The target was a DUF3887 domain-containing protein from the bacterium Massilia, or possibly one domain of that protein, and the binder was a 120-residue nanobody.

Target sequence: MMRSTMRLCCPILLAILTLSGCWLNSVEDQARKLGQRKFTPAAWGSASQVERAEMTASFLDQYDTKNFTRKDIEALLGTQTGYYDYDSNIVYVVGPDTVKNMYGKGYLLIFEANKNNGKIDKVFFDPEVQ

Starting nanobody: QVQLQESGGGLVQPGGSLRLSCAASGSDFVFPDMGWYRQDPGKGRELVALISIGGDTKYAGSVKGRFTISRDNAKNTVYLEMSSLKPEDTAVYYCNAKLYLKGQSGTEFWGQGTQVTVSS

This is the structural model for those sequences.
Amino acid sequence: MMRSTMRLCCPILLAILTLSGCWLNSVEDQARKLGQRKFTPAAWGSASQVERAEMTASFLDQYDTKNFTRKDIEALLGTQTGYYDYDSNIVYVVGPDTVKNMYGKGYLLIFEANKNNGKIDKVFFDPEVQ
Amino acid sequence: QVQLQESGGGLVQPGGSLRLSCAASGSDFVFPDMGWYRQDPGKGRELVALISIGGDTKYAGSVKGRFTISRDNAKNTVYLEMSSLKPEDTAVYYCNAKLYLKGQSGTEFWGQGTQVTVSS
């Protein structure tokens, strides 16, 4: 009886399965896929591009960067190494050269600034970490 | 486990100078905001100066131009250079550090205070 109802609901189940593929993939969840190496500003400053990816989850766990300024981000992460859309954004290239982005190799870790006040209102990867 | 330890307080004549220091220990964490507050007996704590991790500062009007806040992120230490001290600057000075953990309101840490006395 229950299996027969599953057959009759196949279009709904397929739609649910496709929606399940759209689960929220938070920047924190994405960063955890790249590693869980402990972030410190010193370790990040001396780290390779790949090592920086491994520290990103720890950084995001330690700091809520909402409403940080560029100066605040740069005090922790140093000079930006990437670019995304607008000069107001603060961007770091992290991860392996096997990943491609619009501008080169690696993941872009993007601190998107509000253009009106220059404060961070979103953090994300491009491309998204799968 | 985080501890804030102030130093540099003392007795000084009007017009004199002092340098307060506050070192954070018990964590490798670099605090987003640090600052100094002061308190007269029987009154609430008042803001003296704030400094962000990026170096942006804010001062109470009564100390602007006479006090300078700075920080050394590598040492997890904040400083208050006090000059042109006046008797009204007499107070217990408290170090403050704030953090903004993901999904929570800011958590504050306070030092135990250091006495600054300005008198003839």
């Amino acid at each position: 009886m229950m299996r027969s109802t599953m057959r009759l609901c196949c279009p709904i189940l397929l739609a649910i399965l496709t929606l399940s593929g759209c689960w929220l993939n938070s920047v924190e969840d994405q960063a955890r896929k790249l590693g869980q190496r402990k972030f410190t500003p010193a370790a990040w400053g001396s780290a390779s591009q790949v090592e920086r990816a491994e520290m990103t989850a720890s950084f995001l766990d330690q700091y809520d960067t909402k409403n940080f300024t560029r100066k605040d981000i740069e005090a922790l992460l140093g000079t930006q190494t990437g670019y995304y859309d607008y000069d107001s954004n603060i961007v770091y290239v992290v991860g392996p050269d096997t990943v491609k982005n619009m501008y080169g190799k690696g993941y872009l870790l993007i601190f998107e600034a509000n253009k009106n006040n220059g404060k961070i209102d979103k953090v994300f990867f491009d491309p998204e970490v799968q | 486990q985080v501890q804030l330890q102030e130093s540099g307080g003392g007795l000084v004549q009007p017009g004199g100078s002092l340098r307060l220091s506050c070192a954070a220990s018990g964590s490798d964490f670099v605090f987003p905001d640090m600052g100094w507050y002061r308190q007269d007996p029987g009154k609430g704590r008042e803001l003296v100066a704030l400094i962000s991790i990026g170096g942006d500062t804010k001062y109470a009007g009564s100390v602007k131009g006479r006090f300078t806040i700075s920080r050394d992120n590598a040492k997890n230490t904040v400083y208050l250079e006090m000059s042109s001290l006046k008797p009204e600057d007499t107070a217990v000075y408290y170090c403050n550090a704030k953090l903004y953990l993901k999904g929570q309101s800011g958590t504050e840490f306070w030092g135990q205070g250091t006495q600054v006395t300005v008198s003839s």

The site combined helical residues of the target, including Glu28, Pro41, Asp61, Gln62, Lys71, Asp72, Ala75 and Leu76, with loop residues such as Lys38, Tyr63, Asp64 and Phe68. Numbering runs sequentially along each chain and follows no antibody scheme. All structures and binding changes described here were computed, and none was measured.

At the start, the nanobody's CDR1 loop lay against the target's Lys38, Pro41, Gln62 and Tyr63. CDR2 met Lys71, Asp72 and Leu76, while CDR3 reached Glu28. Each mutant was made from the running best and compared with it.

D56K yielded a mutant predicted to grip the target less firmly. Asp56 of CDR2 had formed a salt bridge with the target's Lys71. The mutant could not be placed reliably, but reversing the charge presumably turned attraction into repulsion.

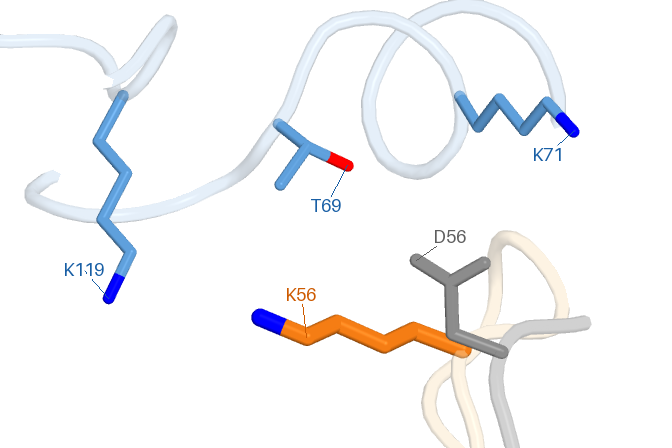
D56K near the target's Thr69, Lys71 and Lys119, with the old side chain gray, the new one orange and target residues blue. Here and below, any dashes link polar atoms that lie close in one sampled model; the text counts only contacts that most of the models share.

For F29V, D56P and L101D together, the model expected binding to fall steeply. Phe29 of CDR1 had rested on the target's Gln62 and Tyr63, and Leu101 of CDR3 had grazed Gln62. With no dependable structure, the smaller side chain at 29, the missing carboxylate at 56 and the new charge at 101 were all possible causes.

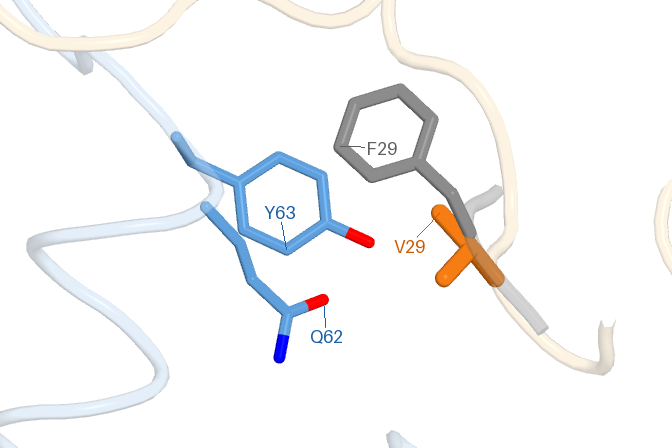
F29V beside the target's Gln62 and Tyr63.

With D28E, D56E and Y100F, predicted binding deteriorated. The nanobody's Asp28 and Asp56 had paired with the target's Lys38 and Lys71, while Tyr100 had only brushed Tyr63 and Asp64. Glutamate keeps the charge but carries it farther out, so reach may have mattered, although the pose was uncertain and no substitution was isolated.

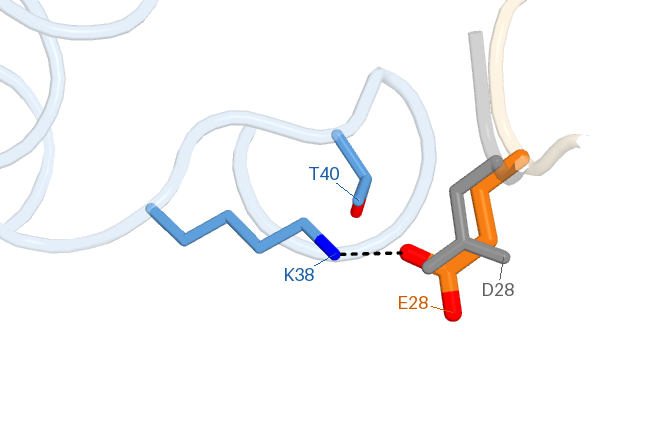
D28E beside the target's Lys38 and Thr40.

S52N was a large predicted loss for binding. Ser52 of CDR2 had hydrogen-bonded to the target's Asp72. Asparagine can also donate hydrogen bonds, but no convincing complex emerged, suggesting that this position needed serine's compact size as well as its polarity.

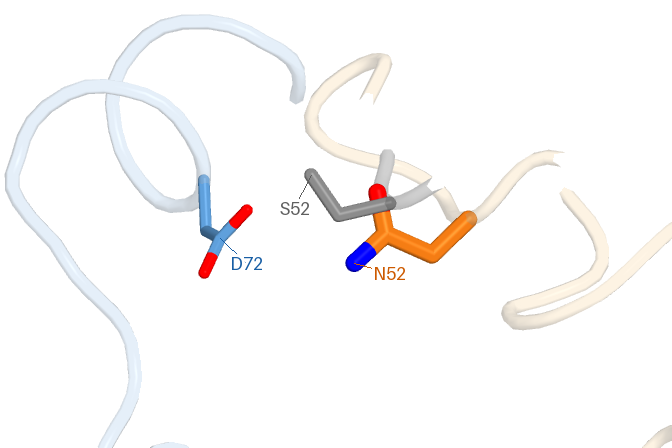
S52N beside the target's Asp72.

The computed effect of D56N on binding was negative, and the mutant's placement was unsure. Asparagine nearly matches aspartate in shape but is neutral, so the result pointed to the charge itself as important opposite the target's Lys71.

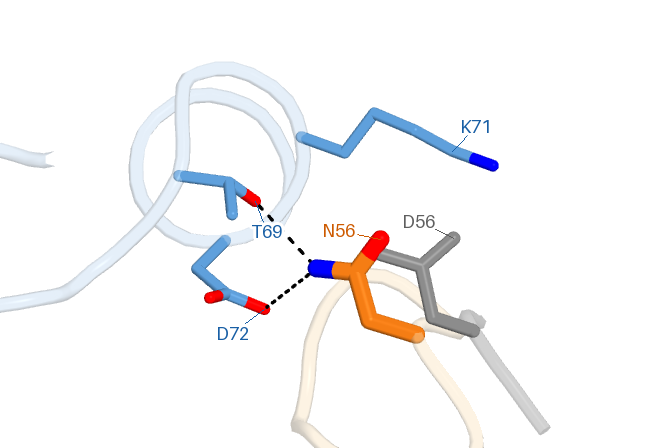
D56N near the target's Thr69, Lys71 and Asp72.

The L101R mutant showed a large gain in predicted affinity and became the running best. In CDR3, leucine's glancing contact with the target's Gln62 gave way to an equally light one between arginine and Asp64. A positive charge may have suited this acidic neighborhood, but no salt bridge appeared, and the contacts did not explain the size of the gain.

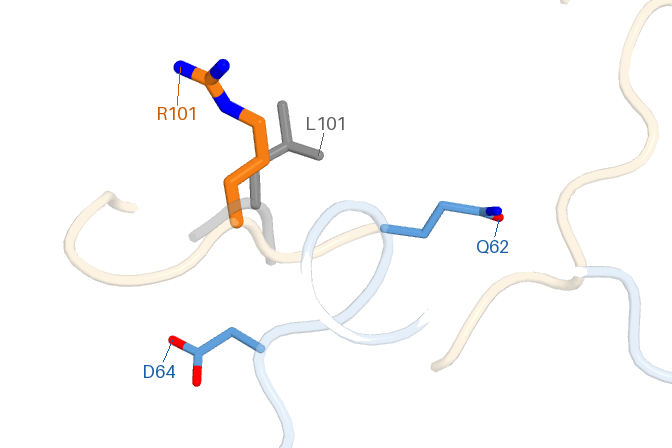
L101R beside the target's Gln62 and Asp64.

G54I gave a binder expected to grip far less firmly than the running best. Gly54 of CDR2 had hydrogen-bonded through its backbone to the target's Asp72. Glycine allows close approach and unusual backbone angles, either of which isoleucine could have prevented, though no trustworthy pose showed this.

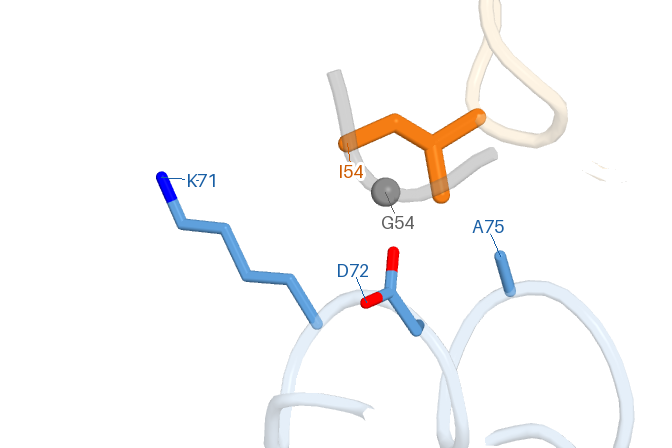
G54I near the target's Lys71, Asp72 and Ala75.

For L99G, Y100S and S105D, all in CDR3, the model expected binding to rise, and all three were carried forward. In the running best, Tyr100 had made a main-chain hydrogen bond with the target's Asp64. Ser100 bonded to the backbone of Gln62 and Asp64 and nestled against Tyr63, perhaps because a small polar residue could sit closer. Positions 99 and 105 had no lasting target contact before or after, but could have reshaped the loop, so the credit could not be assigned. Elsewhere, the nanobody's Asp56 now lay near the like charge of the target's Asp72.

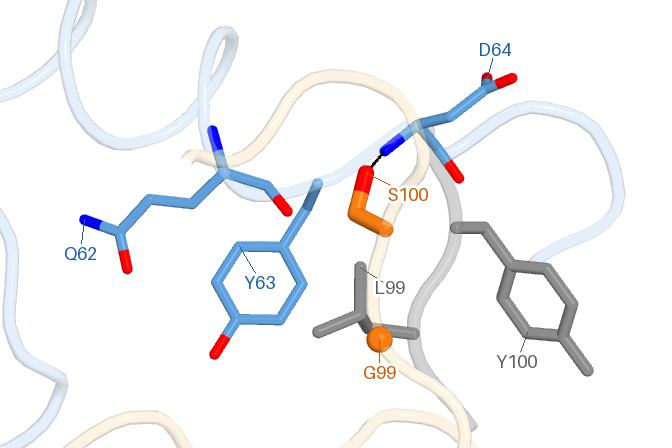
Y100S and L99G near the target's Gln62, Tyr63 and Asp64.

With D28N, V30Y and S100T, modelled binding deteriorated. Val30 of CDR1 had leaned on the target's Pro41 and made a backbone hydrogen bond to Tyr63. Tyr30 instead lay against Gln62, Tyr63 and Phe68 and bonded to the backbone of Asp64. The nanobody shifted, and its Lys102 gained a hydrogen bond to the backbone of the target's Leu60.

However, Asn28 lacked the salt bridge to the target's Lys38, and Thr100 kept none of serine's steady contacts. The nanobody's Phe29 lost the target's Tyr63, and its Pro32 lost both Tyr63 and Phe68. The new contacts apparently did not repay those given up.

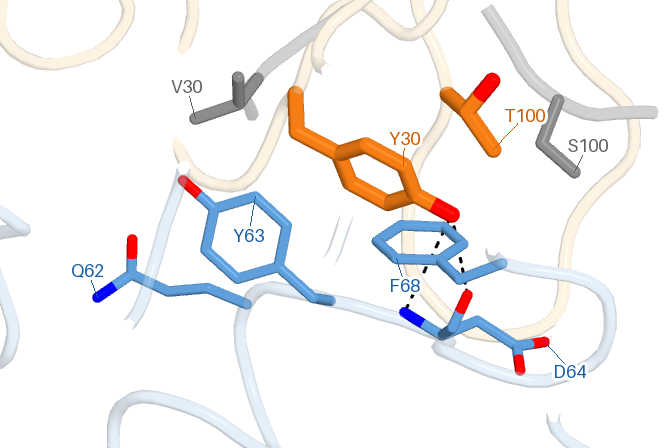
V30Y and S100T near the target's Gln62, Tyr63, Asp64 and Phe68, with the old binder laid onto the new pose.

G54I, repeated on the current running best, was a large predicted loss, again without a credible pose. The remodelled CDR3 had evidently not made isoleucine acceptable where the CDR2 backbone met the target's Asp72.

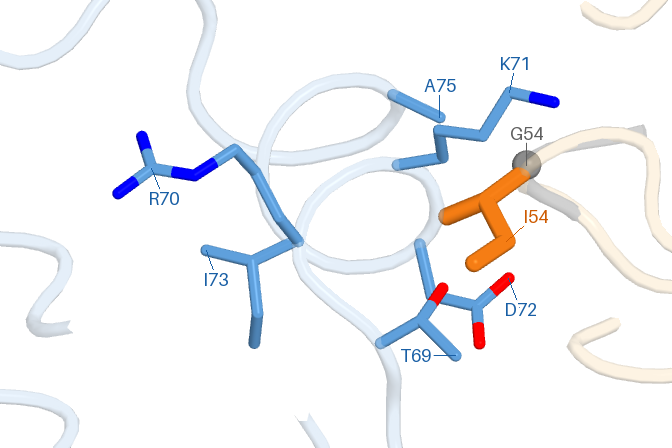
G54I near the target's Lys71, Asp72 and Ala75, laid onto the earlier design's pose.

The computed effect of D28E, D56T and K102L was strongly negative. Lys102 of CDR3 had formed a salt bridge with the target's Glu28 and lain against Asp61, an acidic setting poorly suited to leucine. The other substitutions altered the partners of the target's Lys38 and Lys71. Every salt bridge was thus at risk, and the unreliable structure could not separate the effects.

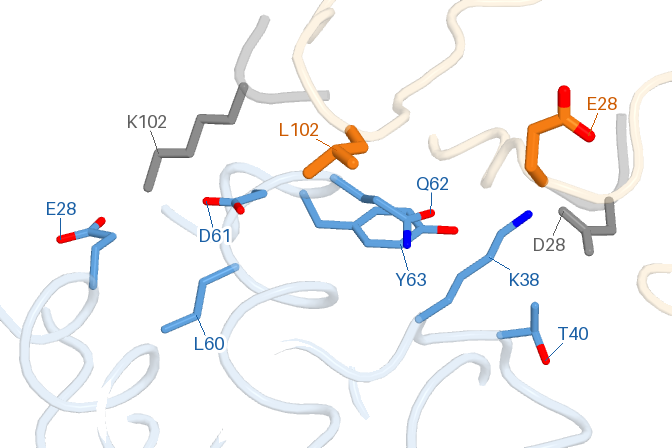
K102L and D28E near the target's Glu28, Lys38 and Asp61, laid onto the earlier design's pose.

The I53F mutant showed a large loss of predicted affinity. Ile53 of CDR2 had fitted against the target's Asp72, Ala75 and Leu76. Phenylalanine is also hydrophobic, but the model found no firm placement for the mutant, perhaps because a flat, rigid ring matched this helical surface poorly.

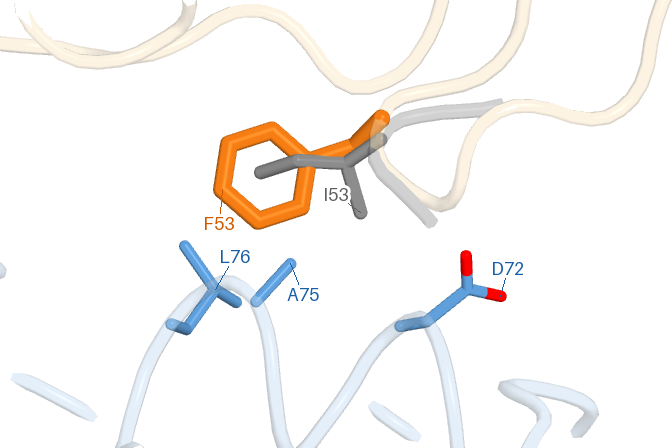
I53F beside the target's Asp72, Ala75 and Leu76.

I53W yielded a binder predicted to hold the target far less firmly, with its position likewise unresolved. Taken together, the aromatic mutants suggested that the patch around the target's Ala75 and Leu76 had room for a branched aliphatic group but not a bulky ring.

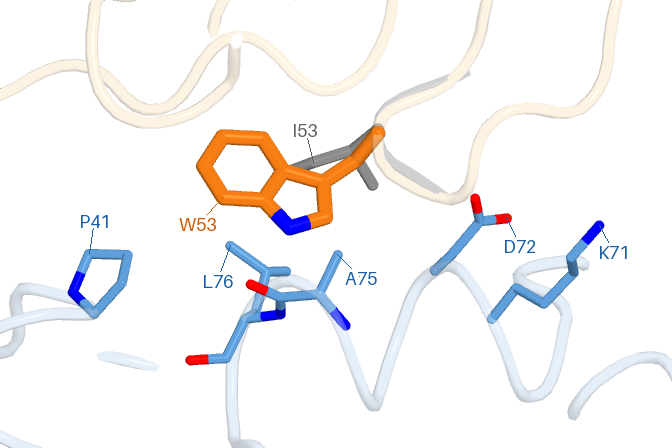
I53W near the target's Pro41, Asp72, Ala75 and Leu76, laid onto the earlier design's pose.

For G54D, D56G and S100N, the model expected binding to fall sharply. The first substitution put an acid where glycine had met the target's Asp72, and the second removed the partner of Lys71. The third enlarged the serine that had bonded to the backbone of Gln62 and Asp64. Any could have contributed, and the complex was too uncertain to show which.

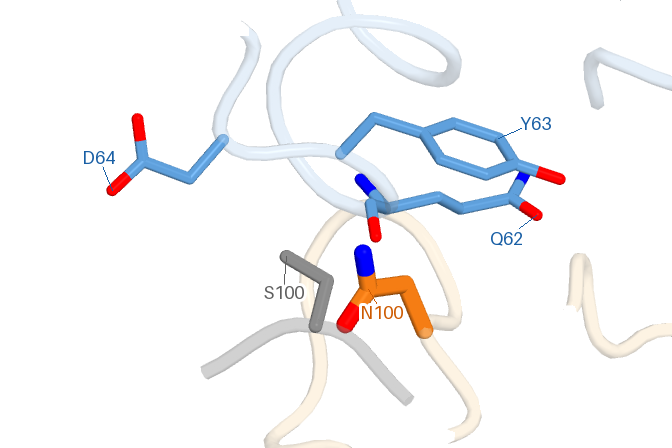
S100N near the target's Gln62, Tyr63 and Asp64, laid onto the earlier design's pose.

With F29G, D56K and S100W, predicted binding deteriorated greatly. Around the target's Gln62 and Tyr63, the mutant removed one ring and introduced another where a small serine had fitted. It also repeated the charge reversal opposite Lys71, already unfavorable alone. No reliable pose was available to apportion the loss.

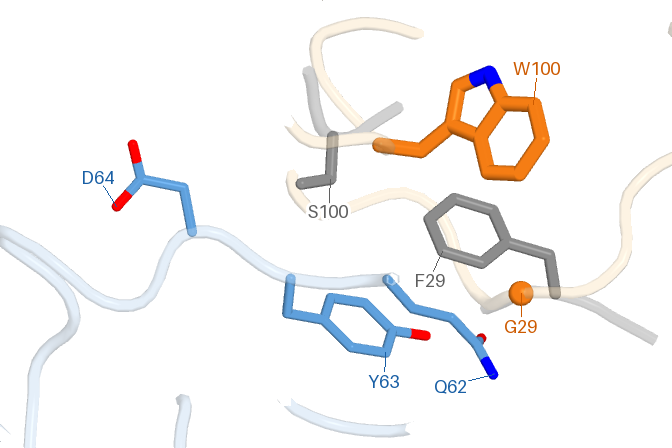
S100W and F29G near the target's Gln62, Tyr63 and Asp64.

V30A was a predicted gain for binding and was carried forward. Alanine gave up valine's contact with the target's Pro41 but kept the backbone hydrogen bond to Tyr63. The contacts alone did not account for the improvement, though a smaller side chain may have let CDR1 settle more comfortably.

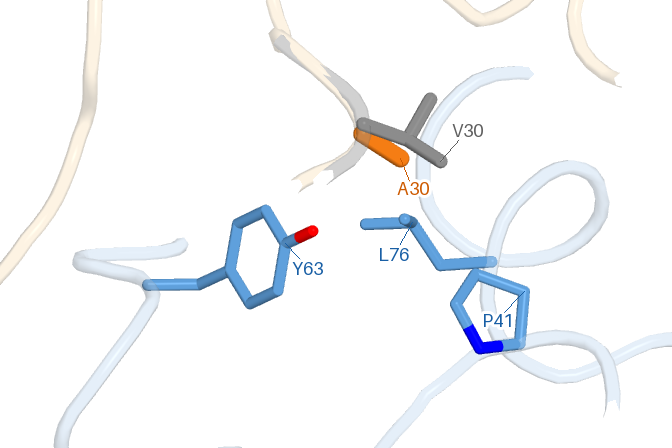
V30A near the target's Pro41, Tyr63 and Leu76.

The computed effect of A30W, S52K and G54K was strongly negative, and the binding mode was undetermined. Each substitution enlarged a small residue that had hydrogen-bonded to the target, Ala30 to Tyr63 and the other two to Asp72. Lysines might seem natural partners for an aspartate, but crowding here or at position 30 probably outweighed any attraction.

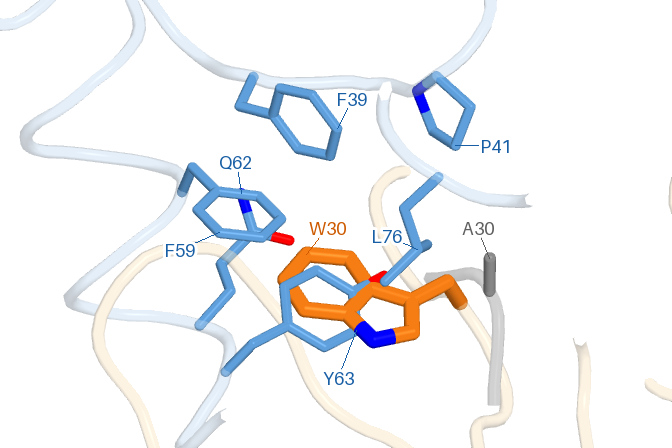
A30W near the target's Pro41, Gln62 and Tyr63, laid onto the earlier design's pose.

The F29L mutant showed a loss of predicted affinity. Phenylalanine had rested against the target's Gln62 and Tyr63, whereas leucine only skimmed them. Hydrophobicity alone seemed insufficient, with the broad aromatic face supplying contact that leucine could not.

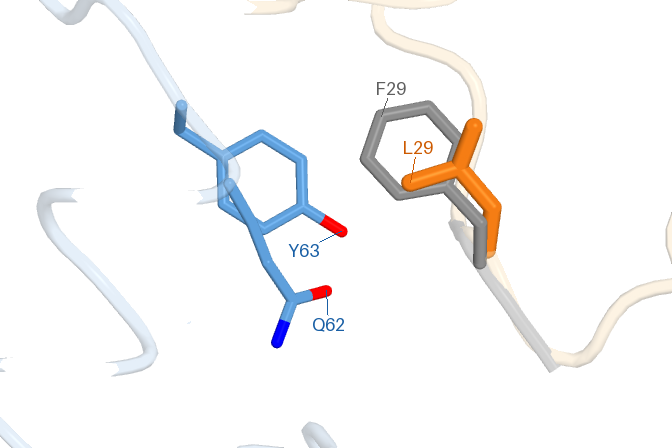
F29L beside the target's Gln62 and Tyr63.

The best design overall carried V30A, L99G, Y100S, L101R and S105D. It was predicted to bind far better than the starting nanobody, and its interface was modelled with confidence.

Final nanobody: QVQLQESGGGLVQPGGSLRLSCAASGSDFAFPDMGWYRQDPGKGRELVALISIGGDTKYAGSVKGRFTISRDNAKNTVYLEMSSLKPEDTAVYYCNAKGSRKGQDGTEFWGQGTQVTVSS

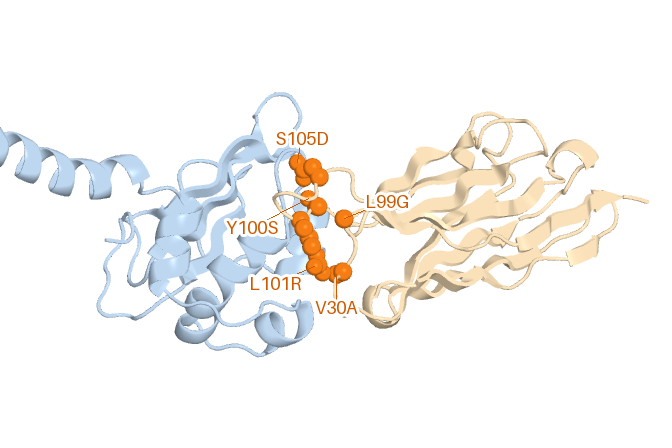
The whole final complex, with the target pale blue, the binder pale orange and side chains that differ from the start as orange spheres.

The predictions favored a binder that followed the target's backbone closely from Asp61 to Asp64. In the final complex, the nanobody's Ser100, Arg101 and Lys102 made main-chain hydrogen bonds with Asp64, Gln62 and Asp61 respectively, and Ala30 bonded to Tyr63. Small side chains were preferred at binder positions 30 and 100, although serine's benefit was never isolated, and arginine was much preferred to leucine at 101. An aromatic ring at 29 covered the target's Gln62 and Tyr63, with Pro32 alongside on Tyr63 and Phe68.

Against the target's Asp72 helix, the predictions favored a compact hydroxyl at binder position 52, a branched aliphatic side chain at 53 and glycine at 54. Complementary charges completed the interface, with the binder's Asp28, Asp56 and Lys102 facing the target's Lys38, Lys71 and Glu28, though only Asp56 was tested alone. The changes to avoid, by these predictions, were added bulk at 52 to 54, loss of the ring at 29, and neutralizing or reversing the charge at 56.